Designing a nanobody against an Actinomycetota methyltransferase domain-containing protein

One helical arginine stood out in the binding site of this target, a methyltransferase domain-containing protein from Actinomycetota. A leucine, an aspartate and a tyrosine of the starting 126-residue nanobody all converged on it.

Target sequence: METDHTAVERRLLDEALRPGTIALDAGCGRTTRLRNYRDRIVRLVGIDADEEAGRANPYLDEFLPTDLDDPLPFEDASFDLVYANFVLEHLAHPDRAFTEWRRVLRPGGSLLLLTSNRASPLMAAADRLPERLRLSIKRRGAGAAERDVYPTRYLANTPRRLAQMAVAAGFEPISVECVGTLHRYGARVPGAARVLRTVERLLPVDRRSTIVAAYR

Starting nanobody: QVQLQESGGGLVQAGGSLRLSCAASGNTSNIDLYGWYRQAPGKERELVASIGSSGSTYYADSVKGRFTISRDNAKNTVYLQMNSLKPEDTAVYYCAADDKDNIFGNRYPNGGYPYWGQGTQVTVSS

Every structure and every effect on binding described here was computed, not measured. Residues are numbered sequentially along each chain, not by an antibody scheme.

That arginine, target Arg35, formed a salt bridge with binder Asp98 and lay against binder Leu33 and Tyr113. Elsewhere, the nanobody's CDR3 loop reached target His5, Phe86, His183 and Arg184. CDR1 met target Arg33 and Asn36, while CDR2 and framework Leu47 covered a patch that included target Arg38, Asp39, Pro58 and Tyr59. Each design was made from the best so far, called the baseline, and compared with it.

1. Asp101Glu was made in the binder's CDR3, and predicted affinity decreased relative to the baseline. Aspartate had hydrogen-bonded to target His183 and rested against Arg184. Glutamate kept the bond but lost the packing, and binder Ser50 lost its hydrogen bond to target Tyr59. With the charge unchanged, the extra length was probably the poor fit. Asp101 stayed.

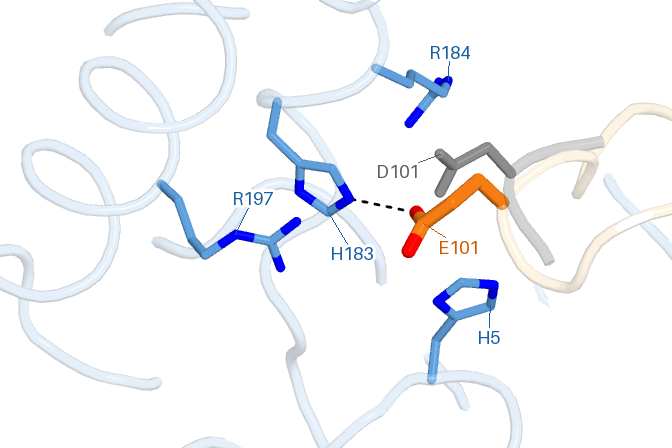
Asp101Glu with target His5, His183, Arg184 and Arg197; close-ups show the old side chain in gray, the new one in orange and target residues in blue. Only one of the repeated predictions is pictured each time, with dashes for its possible hydrogen bonds; the discussion ignores those that don't recur across predictions.

2. The Lys100Glu variant, also in CDR3, was predicted to be a weaker binder than the baseline. Lys100 had hydrogen-bonded through its backbone to target His5. The variant could not be placed reliably on the target, so its contacts were unknown. Repulsion from nearby target Asp4 was a possible cause. The swap was dropped.

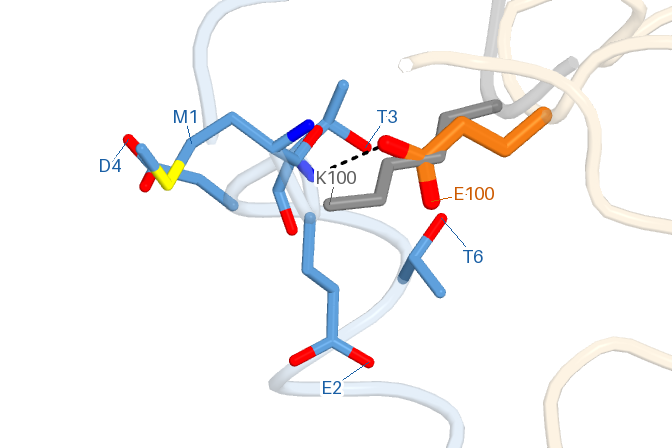
Lys100Glu with target Met1, Glu2, Thr3, Asp4 and Thr6.

3. After Ser53Asp in CDR2, the binder showed about the same computed affinity as the baseline. Serine had made no consistent contact, whereas aspartate formed a salt bridge with target Arg10. Charged groups must shed water to pair, which may have cancelled the benefit. Ser53 was retained.

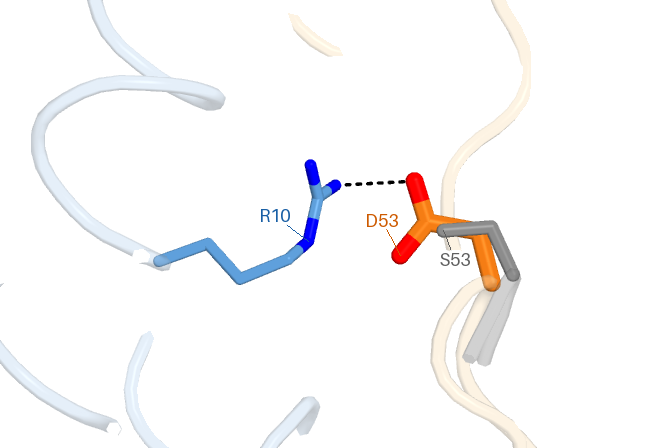
Ser53Asp with target Arg10.

4. For Phe104Glu in CDR3, the modelled result was a gain in binding over the baseline. Phenylalanine had packed against target Phe86 and Arg184. Glutamate still touched Phe86 and now formed a salt bridge with Arg184, suggesting that its methylenes supplied enough packing while its charge suited the arginine. Binder Ser54 gained a hydrogen bond to the target's Asn36 backbone and binder Tyr58 settled against target Pro58, while binder Thr57 lost its bond to target Asp39. This design became the baseline.

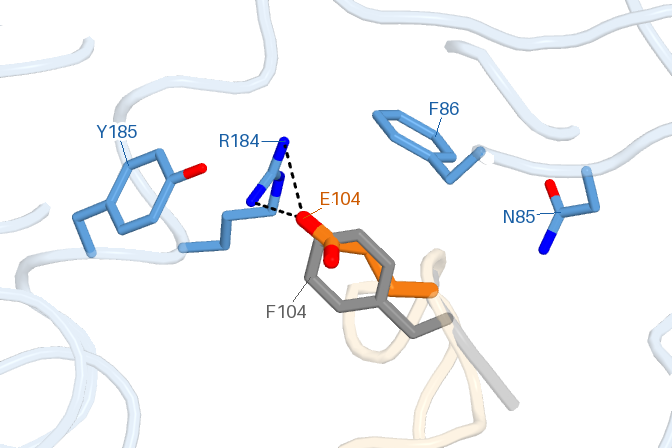
Phe104Glu with target Asn85, Phe86, Arg184 and Tyr185.

5. Given Asp32Phe in CDR1 and Gly52Pro in CDR2, the variant was expected to fall far short of the baseline in binding. In the baseline, Asp32 only grazed target Arg33, Arg35 and Asn36, and Gly52 only brushed Asn36. No trustworthy arrangement emerged for the variant. A bulky ring among polar residues or a proline constraining the backbone could have been responsible, but the two were not separated. Both were discarded.

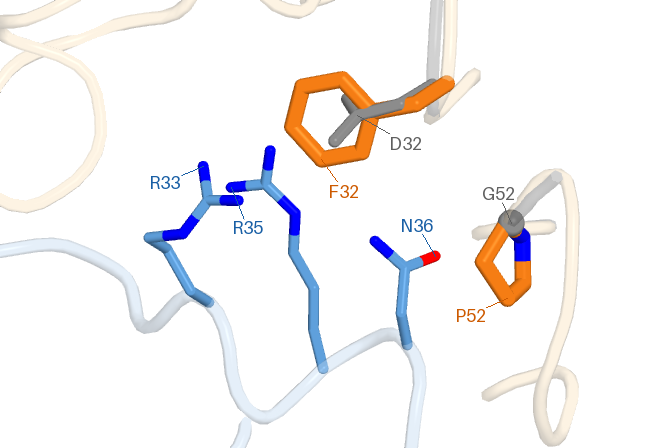
Asp32Phe and Gly52Pro, with the variant laid onto the earlier design's pose, beside target Arg33, Arg35 and Asn36.

6. Tyr58His was made in CDR2, and predicted affinity increased relative to the baseline. Like tyrosine, histidine lay against target Arg38 and Tyr59 and hydrogen-bonded to the Pro58 backbone, but it no longer packed against Pro58. No new contact explained the gain, though the smaller polar ring may have fitted more easily. His58 joined Glu104 in the baseline.

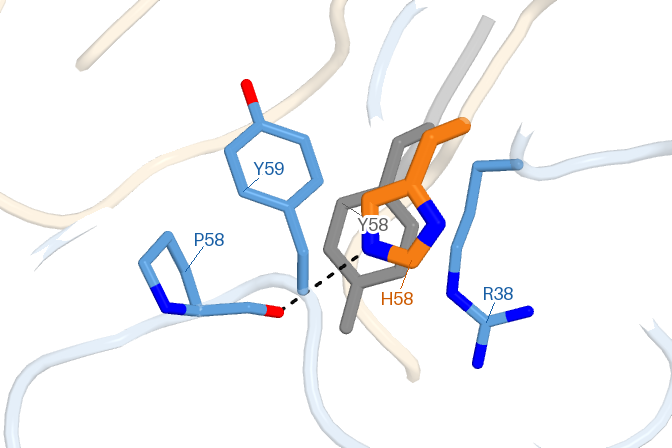
Tyr58His with target Arg38, Pro58 and Tyr59.

7. The variant carrying Ser50Gly in CDR2 and Asn106His in CDR3 was modelled as a weaker binder than the baseline. Glycine gave up serine's hydrogen bond to target Tyr59. Histidine preserved a main-chain bond with target Arg30 and packing against Thr31, but lacked asparagine's bonds to the Gly27 and Cys28 backbone. Binder Ser54 also let go of target Asn36. Either swap could have caused the decline, and neither was kept.

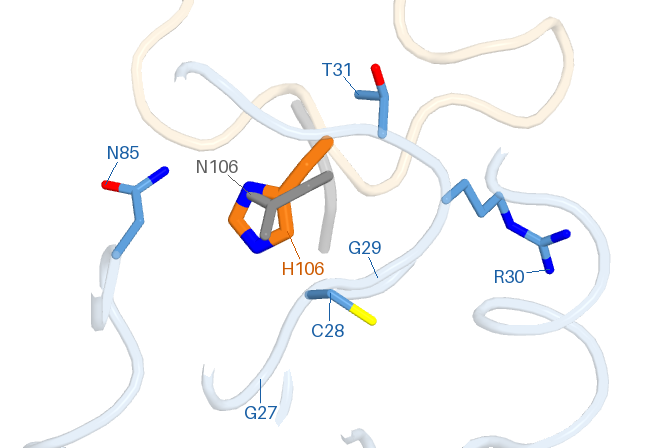
Asn106His with target Gly27, Cys28, Gly29, Arg30, Thr31 and Asn85.

8. After Arg107Lys in CDR3, predicted affinity was roughly level with the baseline. Arginine's salt bridge with target Asp48 gave way to lysine packing against Ala144, and binder Lys100 lost contact with target Thr6. The bridge was apparently worth little or was compensated for. Arg107 remained.

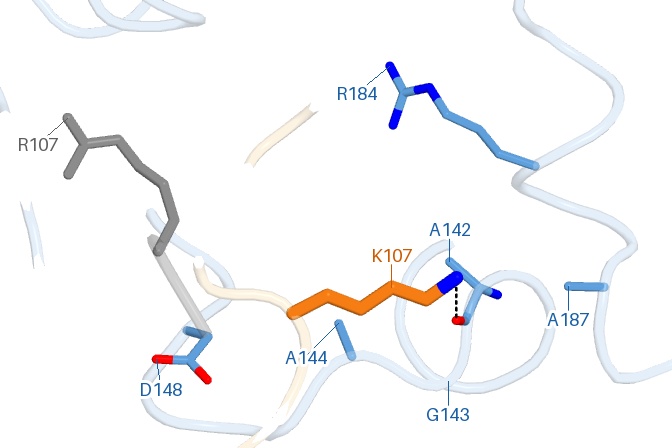
Arg107Lys, with the old binder laid onto the new pose, among target residues including Gly143, Ala144, Asp148 and Arg184.

9. For Gly52Asn in CDR2, the computed result was a loss in binding relative to the baseline. Glycine had hardly reached target Asn36, whereas asparagine packed against it and bonded to its backbone. Binder Asn106 and Tyr108 also gained contacts with target Gly29 and Ala142, respectively. However, binder Ser54 and Ser56 lost their bonds to the Asn36 backbone, and Ser56 lost another to that of target Arg38. The new side chain seemed to displace a better network, so Gly52 stayed.

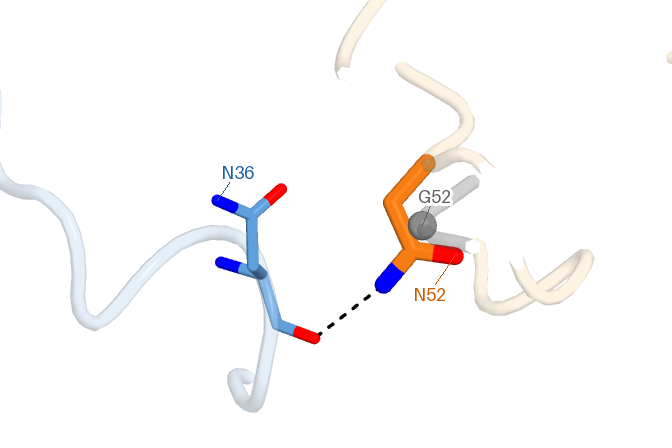
Gly52Asn with target Asn36.

10. Given Ser56Tyr in CDR2 and Lys100Ser in CDR3, the design was expected to bind less well than the baseline. Ser56 had hydrogen-bonded to target Asp39 and to the backbone of Asn36, Arg38 and Asp39; tyrosine merely leaned on Arg38 and Asp39. Ser100 kept the backbone bond to target His5 but lacked lysine's salt bridge with Asp4 and packing against Thr6. Other contacts came and went, including a new salt bridge from binder Asp32 to target Arg35. The lost polar contacts plausibly outweighed the gains, though each swap's share was unknown. Both were dropped.

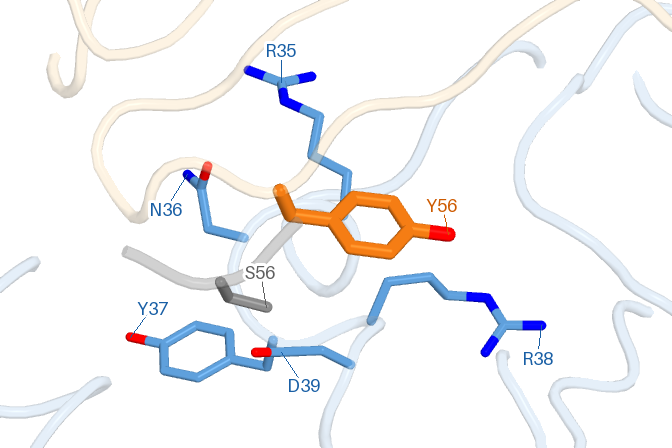
Ser56Tyr with target Arg35, Asn36, Tyr37, Arg38 and Asp39.

11. Arg107Ser was made in CDR3, and predicted affinity approximately matched the baseline. The salt bridge with target Asp48 disappeared, and serine only skimmed target Arg30. Together with the lysine result, this suggested that neither the bridge nor a positive charge was essential here. The baseline was unchanged.

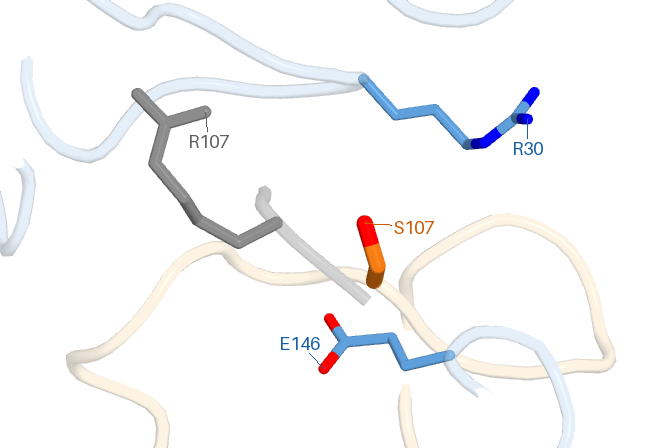
Arg107Ser, with the old binder laid onto the new pose, beside target Arg30 and Glu146.

12. The Ser50Ile variant, in CDR2, was predicted to be a far weaker binder than the baseline. Isoleucine exchanged the hydrogen bond to target Tyr59 for packing against Pro58, and the nanobody shifted on the target. Binder Leu47 lost target Tyr59, and binder Asp32 and Ser54 lost their bonds to target Asn36, although binder Tyr108 reached target Ala144. Glycine had also lacked the hydroxyl, so the larger penalty here may have come from branched bulk. Ser50 stayed.

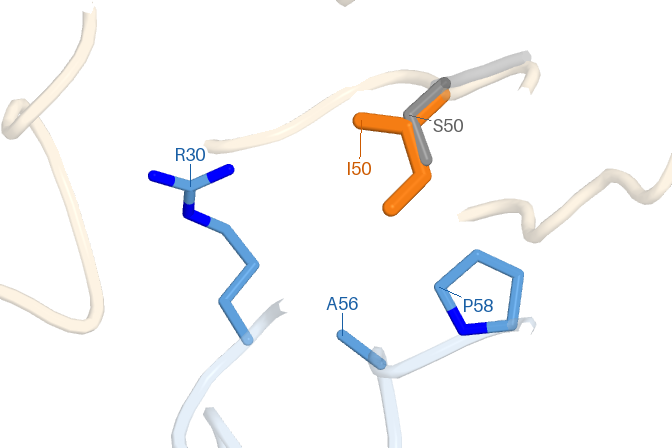
Ser50Ile, with the old binder laid onto the new pose, beside target Arg30, Ala56 and Pro58.

13. After Asn106Tyr in CDR3, the binder showed near parity with the baseline in modelled affinity. Asparagine's bonds to the target backbone at Gly27, Cys28 and Arg30 gave way to glancing contacts along that loop and with Asn85. Binder Ser56 also lost its bond to target Arg38. The contacts did not explain why these losses were tolerated. The swap was not adopted.

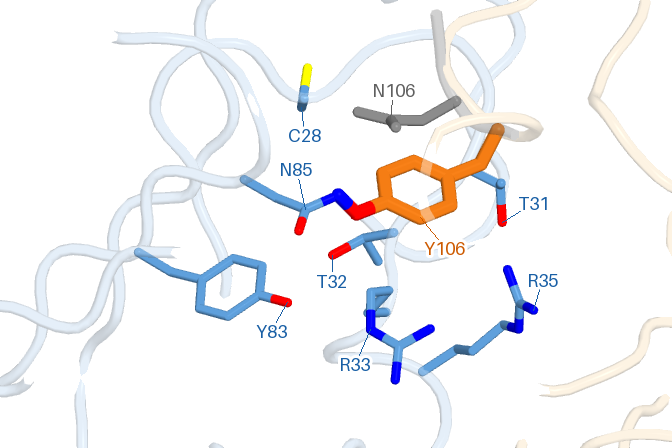
Asn106Tyr with target Cys28, Thr31, Thr32, Arg33, Arg35, Tyr83 and Asn85.

14. For Asn102Asp with Tyr108Arg, both in CDR3, the predicted result was a gain in binding over the baseline. Position 102 only brushed target Arg33 before and after, though aspartate might have added electrostatic attraction. Tyr108 had lacked a stable contact, whereas arginine lay against target Ala144. Binder Asn106 gained a main-chain bond with target Thr31 and packing against Thr32, and binder Arg107 bonded to the target's Asn85 backbone. Binder Ser54, Ser56 and Asp98 gave up some contacts. Neither swap could be credited alone, and both were carried forward.

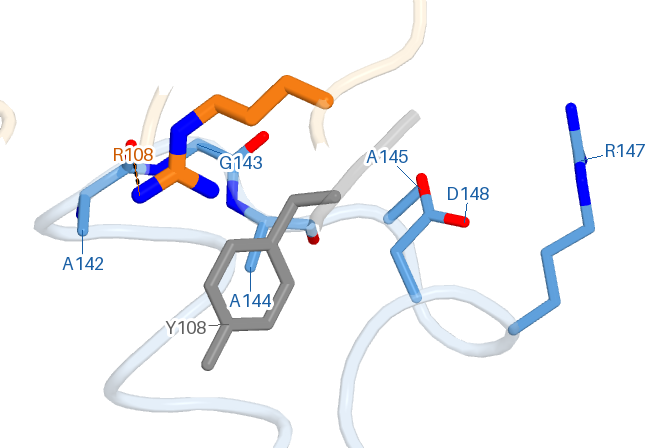
Tyr108Arg with target Ala142, Gly143, Ala144, Ala145, Arg147 and Asp148.

The best design overall combined Tyr58His, Asn102Asp, Phe104Glu and Tyr108Arg. It was predicted to bind far better than the starting nanobody, and its interface was modelled with confidence.

Final nanobody: QVQLQESGGGLVQAGGSLRLSCAASGNTSNIDLYGWYRQAPGKERELVASIGSSGSTHYADSVKGRFTISRDNAKNTVYLQMNSLKPEDTAVYYCAADDKDDIEGNRRPNGGYPYWGQGTQVTVSS

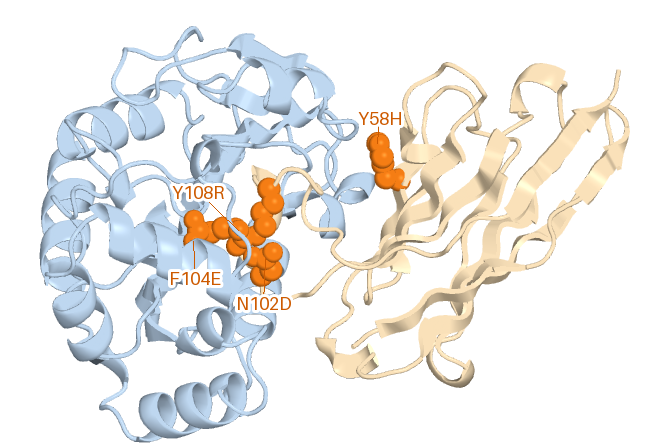
The whole final complex, with the target in pale blue, the binder in pale orange and side chains that differ from the start as orange spheres.

In CDR3, the predictions favored glutamate at binder position 104, pairing with target Arg184 while touching Phe86. They preferred aspartate to glutamate at 101, by target His183 and Arg197, and lysine at 100, by target Asp4. They also favored Asp102 and Arg108 as a pair. Binder Ile103 provided hydrophobic packing around target Phe86, and binder Leu33, Asp98 and Tyr113 held target Arg35, although none of these was varied. Binder positions 53, 106 and 107 tolerated the single swaps tried.

In CDR2, the predictions favored compact side chains: serine at 50 for target Tyr59, glycine at 52, probably serine at 56 for target Asn36 and Asp39, and histidine at 58 against target Arg38 and Tyr59. They argued against added bulk at 50 or 52, an acid at 100, and the combination of Phe32 with Pro52.